# Nanobody substitutions against an Allobranchiibius cupredoxin-like protein

The target was a putative cupredoxin-like copper-binding protein from Allobranchiibius.

Target sequence, possibly a single domain: MTFTPGTYTFDVKNGGSATHALKIVGPGVDKSTSDIAAGKSATLTVTLKAGTYDVNCPVANHKMLGMDVKIKVA

Starting nanobody, numbered sequentially rather than by an antibody scheme: QVQLQESGGGLEQPGGSLRLSCATSGVKFGEFSVGWYRQAPGKQRELVATFVSVAVIAYADFVEGRFTISRDNAKNTVYLQMNGLRPEDTAVYYCHAARRGELLLLTAGYWGQGTQVTVSS

Co-folded model of the target and the binder:
Amino acid sequence: MTFTPGTYTFDVKNGGSATHALKIVGPGVDKSTSDIAAGKSATLTVTLKAGTYDVNCPVANHKMLGMDVKIKVA
Amino acid sequence: QVQLQESGGGLEQPGGSLRLSCATSGVKFGEFSVGWYRQAPGKQRELVATFVSVAVIAYADFVEGRFTISRDNAKNTVYLQMNGLRPEDTAVYYCHAARRGELLLLTAGYWGQGTQVTVSS
Repeated sequence: MTFTPGTYTFDVKNGGSATHALKIVGPGVDKSTSDIAAGKSATLTVTLKAGTYDVNCPVANHKMLGMDVKIKVA
Repeated sequence: QVQLQESGGGLEQPGGSLRLSCATSGVKFGEFSVGWYRQAPGKQRELVATFVSVAVIAYADFVEGRFTISRDNAKNTVYLQMNGLRPEDTAVYYCHAARRGELLLLTAGYWGQGTQVTVSS
């Protein structure tokens, strides 16, 4: 999926039964939410520039639904 | 085959509200990211809001909490609720769908025809 460069707020909802977090890593960005308890939400605001970003859950072995993706910014 | 059809645009006053709809067909929610872009005259098309995945939504900072993306799986429809409209929100709003997890061509995504949103000054 392709984003345009800019500042974005990522809203994450933990719909599972385990604690999770969202981490975004790429050019100029290495940020993570605090732990997100089951049924709770968190946000992460980052400025994205051209390149590729990894969006994943650093707490679990990638079992959190829909949280292991790559974003291309152009 | 993927088809996207936007509706719900129109003319509004500053501070007003609109709800945009994107009716989808051929789009599997677990396989596609669906979102909204906009393009004002003379400007590049820019991301407004998108489902990054089933659990993650991204909003551009200019949204400032005024817009909310949502979906209705039974109707295969994605919405953009737009509140607190401003003249600078005037643009054609496009629905976009792209498969997740593939580094294919930049043109791998699918676009709707667009719906015009005009906010008077």

Every structure and binding effect here was computed, and none was measured.

## The CDR2 strand

For the nanobody's Val56Tyr, the model expected binding to fall sharply. Val56 had nestled against the target's Phe10, Val12 and Leu22, whereas the mutant could not be docked reliably. A large ring with a polar tip probably did not fit this hydrophobic spot.

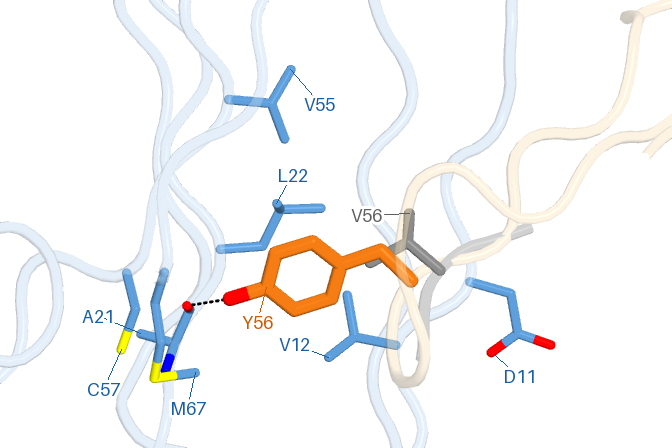
Val56Tyr near target Val12, Leu22 and Met67, with the old side chain gray, the new one orange and target residues blue. The close-ups each come from a single predicted structure, whose polar contacts are dashed; the discussion ignores those that don't recur across predictions.

Ala58Gly left the nanobody's predicted hold looser than that of the working design, still the starting sequence. Alanine's methyl group had rested on the target's Phe3 and Phe10, and the mutant's placement was uncertain. Glycine likely cost both that packing and some backbone rigidity.

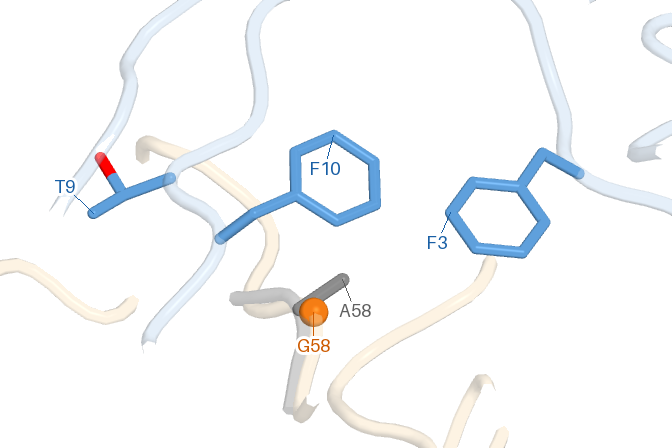
Ala58Gly beside target Phe3, Thr9 and Phe10.

Against the working design, Ala58Ser was predicted to lose heavily on binding. Again no trustworthy pose emerged. A hydroxyl facing the target's Phe3 and Phe10 would shed water without an obvious hydrogen-bond partner, so this site appeared to prefer a nonpolar side chain.

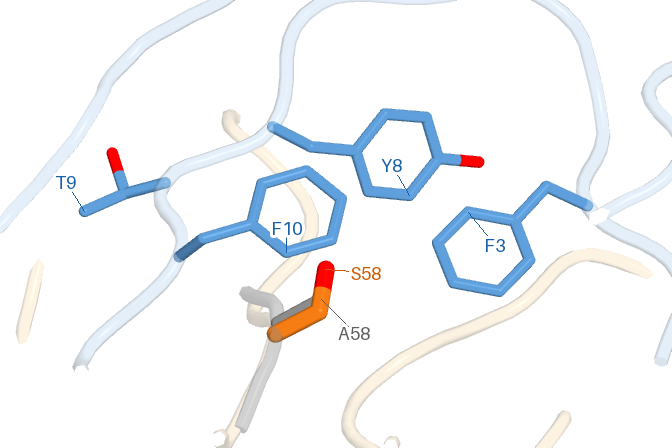
Ala58Ser beside target Phe3, Tyr8 and Phe10.

The computed effect of Ala58Val with Tyr59Arg was improved binding, and this mutant became the working design. Val58 kept the target's Phe3 and Phe10 and also reached Tyr8. Arg59 preserved the backbone hydrogen bond to target Thr9, leaned on that residue, and formed a salt bridge with Asp11, which tyrosine had only rested against.

Nearby, the nanobody gained contacts with target Leu65 and Met67, while Val52 and Val56 left target Phe10 and Ser53 lost its hydrogen bond to Gly66. Fuller packing and charge pairing were both plausible benefits, but this mutant could not separate them.

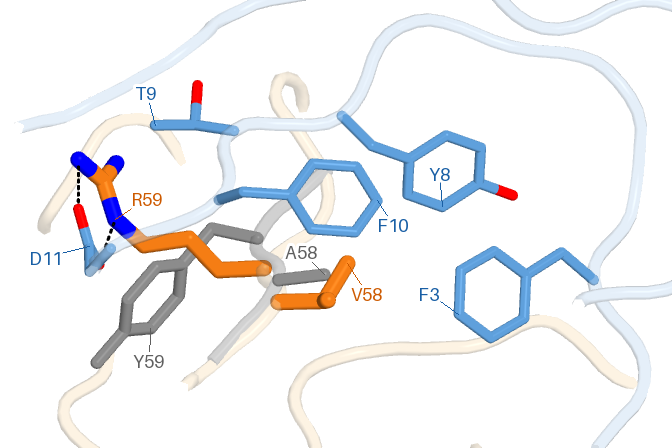
Ala58Val and Tyr59Arg with target Phe3, Tyr8, Thr9, Phe10 and Asp11.

## The CDR3 backbone

Following Leu104Gly, the modelled complex was more stable, so the substitution joined the working design. Leu104 had made no lasting contact, but Gly104 formed a backbone hydrogen bond with the target's Lys70, and neighbouring Leu105 settled against that lysine. Ser53 regained its bond to target Gly66, although the recent Leu65 and Met67 contacts went. Glycine's small size and flexibility probably let the loop approach closely enough to pair.

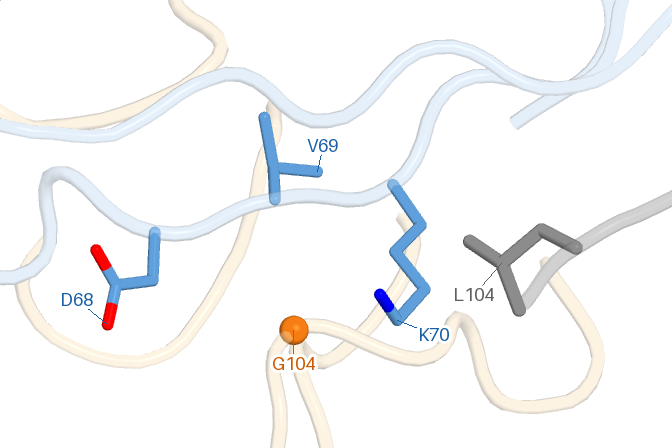
Leu104Gly near target Asp68, Val69 and Lys70, with the old nanobody laid onto the new pose.

## Along CDR2 and into CDR3

Val56Ile tended to leave predicted binding alone, and the working design kept valine. Isoleucine retained the target's Leu22 but exchanged Val12 for Met67. Unlike tyrosine, this modestly larger, branched aliphatic residue seemed to fit.

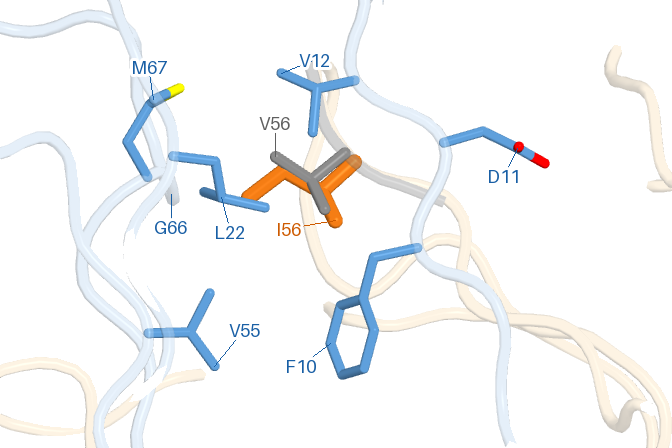
Val56Ile among target Phe10, Val12, Leu22 and Met67.

For Ile57Leu with Leu103Asn, the model expected binding to hold steady, and neither was kept. Leu57 maintained the backbone hydrogen bond to target Asp11 and added side-chain packing there, while the nanobody's Asp61 gained a hydrogen bond to target Thr9. Asn103, like the leucine before it, only grazed target Lys70. The additions brought no evident net benefit.

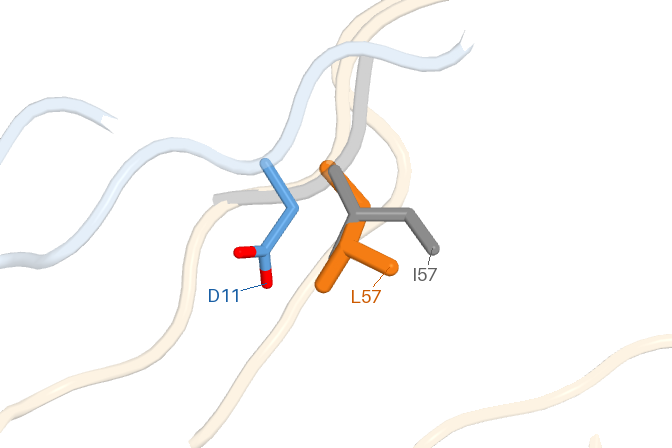
Ile57Leu beside target Asp11.

Ser53Thr left the predicted grip about as it was, so serine stayed. Threonine still lay against the target's Gly66 but lacked serine's hydrogen bond to its backbone, suggesting that this bond contributed little.

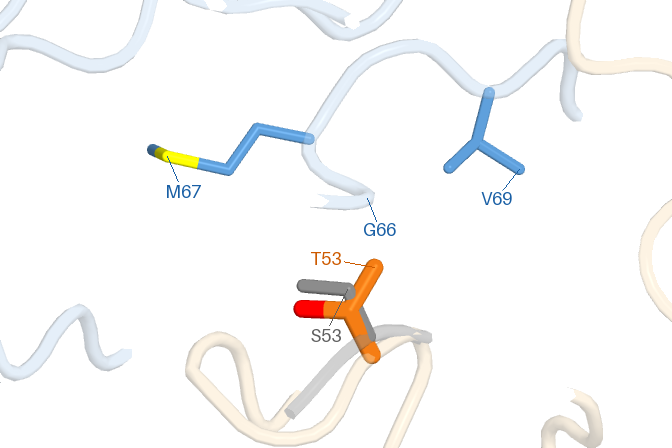
Ser53Thr near target Gly66, Met67 and Val69.

## CDR3 side chains

Against the working design, Leu103Trp with Gly104Leu was predicted to bind far more weakly. Trp103 packed against the target's Lys70, which Leu103 had merely brushed, but the restored Leu104 lost the backbone hydrogen bond to that lysine and found no stable partner. This agreed with the earlier benefit of glycine, though tryptophan may have added to the loss.

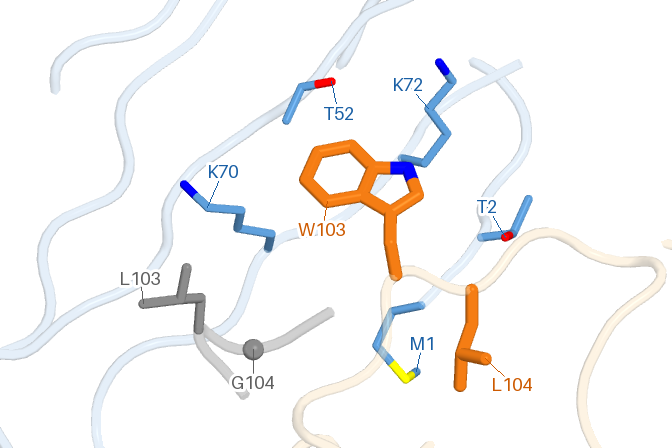
Leu103Trp and Gly104Leu near target Met1, Lys70 and Lys72, with the old nanobody laid onto the new pose.

The modelled effect of Leu106Val on binding was negligible, and leucine was retained. Leu106 had covered the target's Met1 and Val69, while the shorter valine only just reached Met1. That packing apparently mattered little.

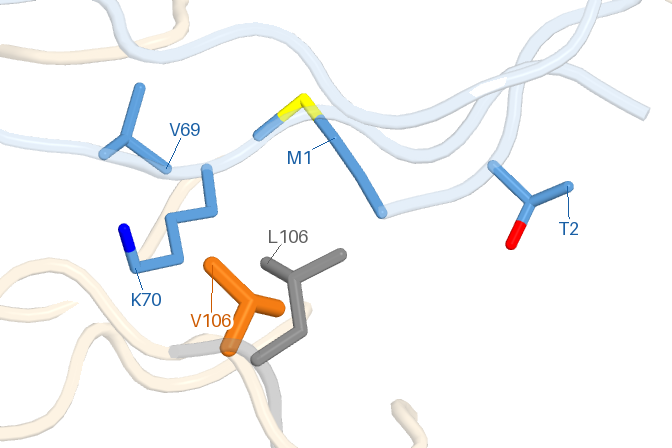
Leu106Val near target Met1 and Val69.

Following Leu105Asp, the computed complex was less stable. Leu105 had lain against the target's Lys70, whereas aspartate formed a salt bridge with Lys72, and Gly104 lost its backbone bond to Lys70. The nanobody's Leu103 picked up target Phe3 and Ile71, and its Arg45 picked up Met1. The loop seemed to have shifted, with the new contacts failing to repay the lost pairing.

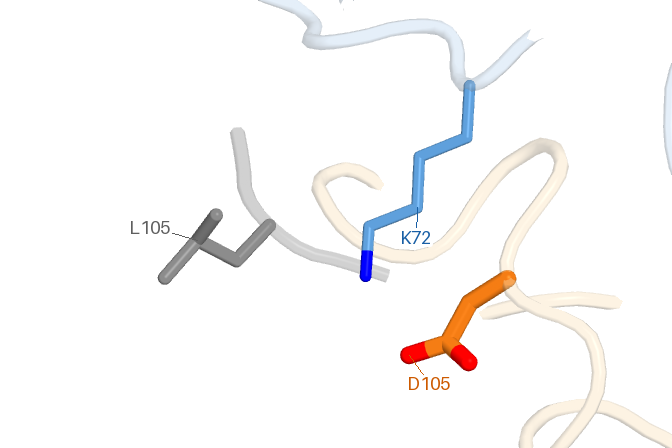
Leu105Asp beside target Lys72, with the old nanobody laid onto the new pose.

## Residues facing the target's Asp11

Ile57Tyr tended to worsen predicted binding. Tyrosine kept the backbone hydrogen bond to target Asp11 and packed against that residue, but the framework's Gln44 and Ala60 lost touch with target Thr4 and Tyr8, respectively. Since leucine had been tolerated, the larger ring may have nudged the nanobody out of position.

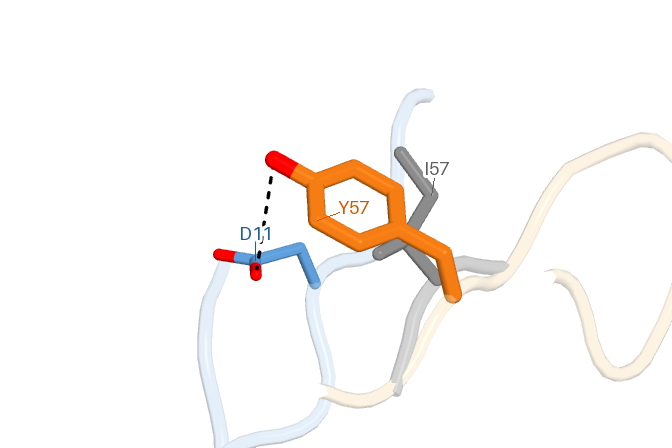
Ile57Tyr beside target Asp11.

For Arg59Lys, the model expected essentially unchanged binding, and arginine remained. Lysine preserved the backbone bond to target Thr9 and the salt bridge with Asp11, though not the packing on Thr9. The nanobody's Val54 gained a backbone bond to target Gly66, and Gln44 left target Thr4. Either positive side chain seemed adequate.

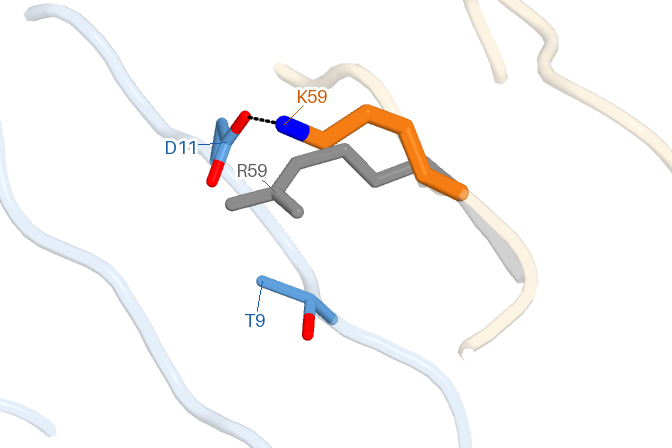
Arg59Lys with target Thr9 and Asp11.

## Around the target's Met1 and Val69

Ser33Lys, in CDR1, loosened the nanobody's predicted hold. Serine had only skimmed the target's Met1, and lysine made no consistent contact. The nanobody's Arg100 gained a hydrogen bond to the backbone of target Gly66, while Gln44 lost target Thr4. These changes explained little, but a long, charged side chain may have been hard to accommodate.

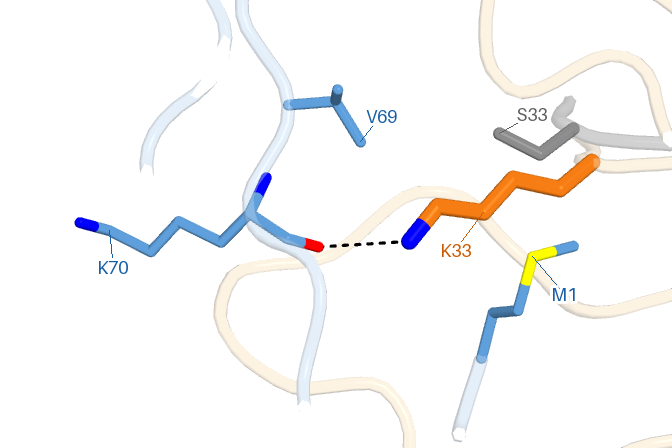
Ser33Lys near target Met1, Val69 and Lys70.

Against the working design, Ser33Tyr with Gly104Pro likely lost on binding, according to the model. Tyr33 packed against target Met1 and Val69, Pro104 against Lys72, and the nanobody's Thr50 against Phe3. However, the backbone bond to target Lys70 disappeared, along with Leu105's contact there and Gln44's with Thr4. Proline is rigid and has no backbone NH to donate, making it a plausible cause, though tyrosine's share was unknown.

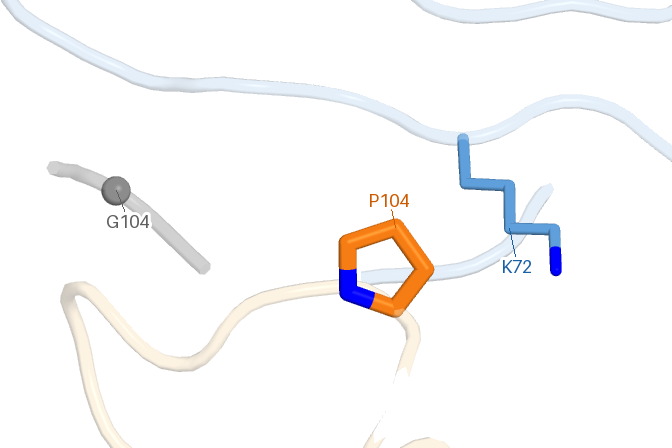
Gly104Pro beside target Lys72, with the old nanobody laid onto the new pose.

The predicted effect of Val52Leu was stronger binding, and it entered the working design. By this stage Val52 contacted only the target's Val69. Leucine kept that contact and extended to Ile71, so its extra length probably filled hydrophobic space that valine had left open.

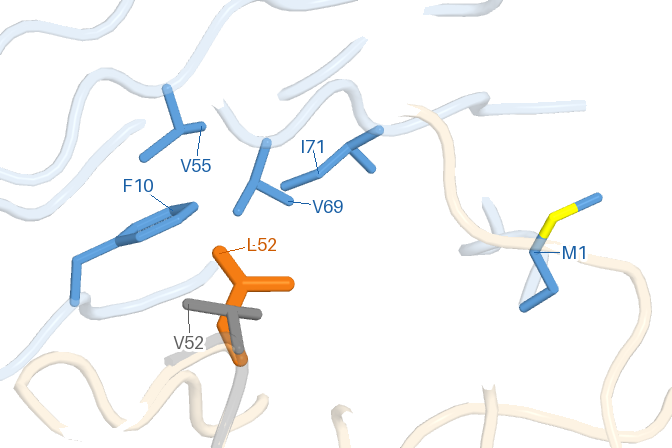
Val52Leu among target Met1, Phe10, Val69 and Ile71.

## CDR2 and the far side of CDR3

Following Arg59Tyr with Ala108Lys, the modelled complex was about equally stable, and neither was adopted. Tyr59 kept the backbone bond to target Thr9 but traded the Asp11 salt bridge for simple packing and stopped leaning on Thr9. Lys108 hardly reached target Met1, just like alanine, and Val56 lost target Val12. The salt bridge therefore looked dispensable, hinting that Val58 had supplied much of the earlier gain, unless Lys108 compensated here.

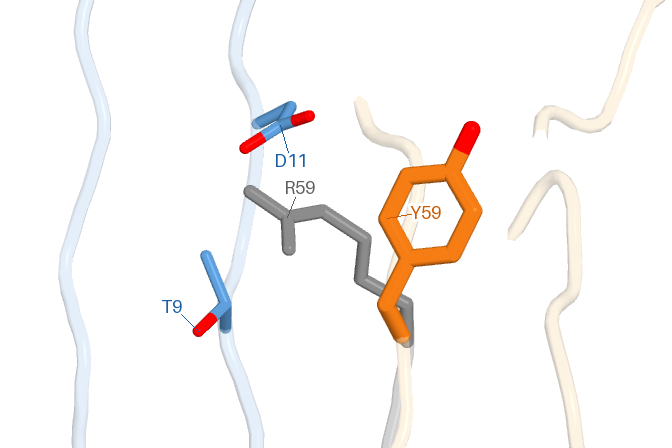
Arg59Tyr with target Thr9 and Asp11.

Ser53Tyr with Ala55Gln tended to weaken computed binding. Ser53 by now had no persistent contact, whereas Tyr53 hydrogen-bonded to the backbone of target Val55, Met67, Asp68 and Val69 and packed along Met67 to Val69. The nanobody's Gln55 kept alanine's backbone bond to target Lys13, and its Asp61 and Arg100 also gained contacts. The richer interface did not explain the decline, and neither substitution could be singled out.

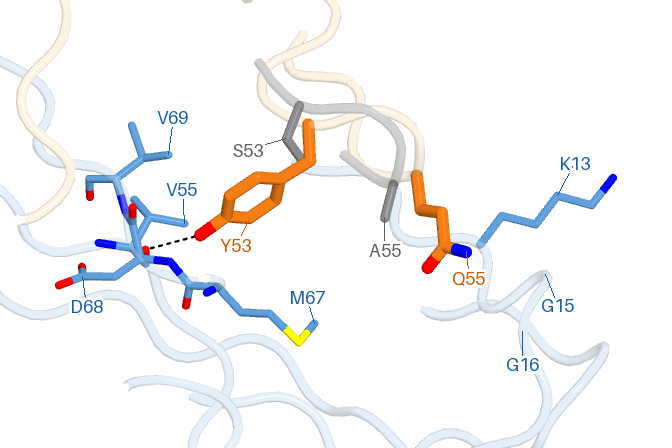
Ser53Tyr and Ala55Gln with target Lys13, Val55, Met67, Asp68 and Val69.

For Ile57Tyr with Thr107Trp, the model expected binding to fall. Tyr57 again kept the backbone bond to target Asp11 and added packing there, while Trp107 approached target Met1 as marginally as threonine had. The contacts showed no clear cause, but the result matched that of Ile57Tyr alone.

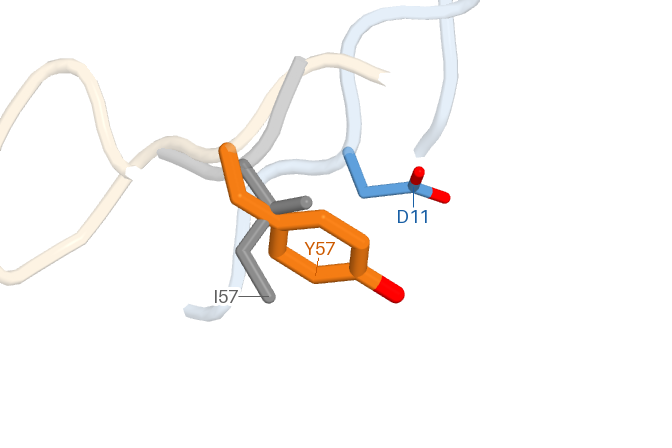
Ile57Tyr beside target Asp11 in the mutant also carrying Thr107Trp.

## What this target wants from a binder

The best design carried Val52Leu, Ala58Val, Tyr59Arg and Leu104Gly. It had a confidently modelled interface and was predicted to bind far better than the starting nanobody.

Final sequence: QVQLQESGGGLEQPGGSLRLSCATSGVKFGEFSVGWYRQAPGKQRELVATFLSVAVIVRADFVEGRFTISRDNAKNTVYLQMNGLRPEDTAVYYCHAARRGELGLLTAGYWGQGTQVTVSS

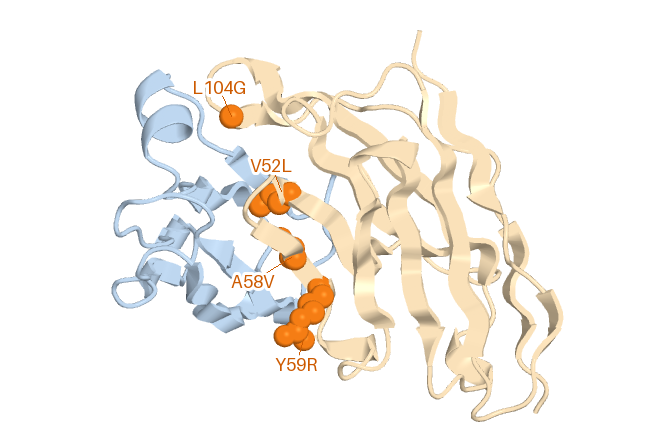
The final complex, with the target pale blue, the nanobody pale orange and side chains that differ from the start as orange spheres.

The predictions favored backbone pairing supported by well-fitted aliphatic side chains. Nanobody residues 55, 57, 59 and 61 paired with the target strand at Lys13, Asp11, Thr9 and Thr7, respectively. Between them, position 56 suited valine or isoleucine near target Leu22, and position 58 suited valine against target Phe3, Tyr8 and Phe10. Leucine at 52 covered target Val69 and Ile71, while the framework's Leu47 and Ala60 added packing around target Tyr8. Position 59 was more permissive, accepting arginine, lysine and apparently tyrosine.

In CDR3, the predictions favored glycine at 104, paired with the backbone of target Lys70, and leucine at 105 alongside it. Every mutant that broke this pairing was predicted to bind more weakly.

They argued against tyrosine at 56 or 57, glycine or serine at 58, aspartate at 105 and lysine at 33. Tyrosine at 33 or 53, tryptophan at 103 or 107, glutamine at 55 and proline at 104 appeared only in weaker double mutants, so those warnings were less certain. Extra contacts alone were a poor guide to predicted binding, especially when they displaced an existing backbone bond.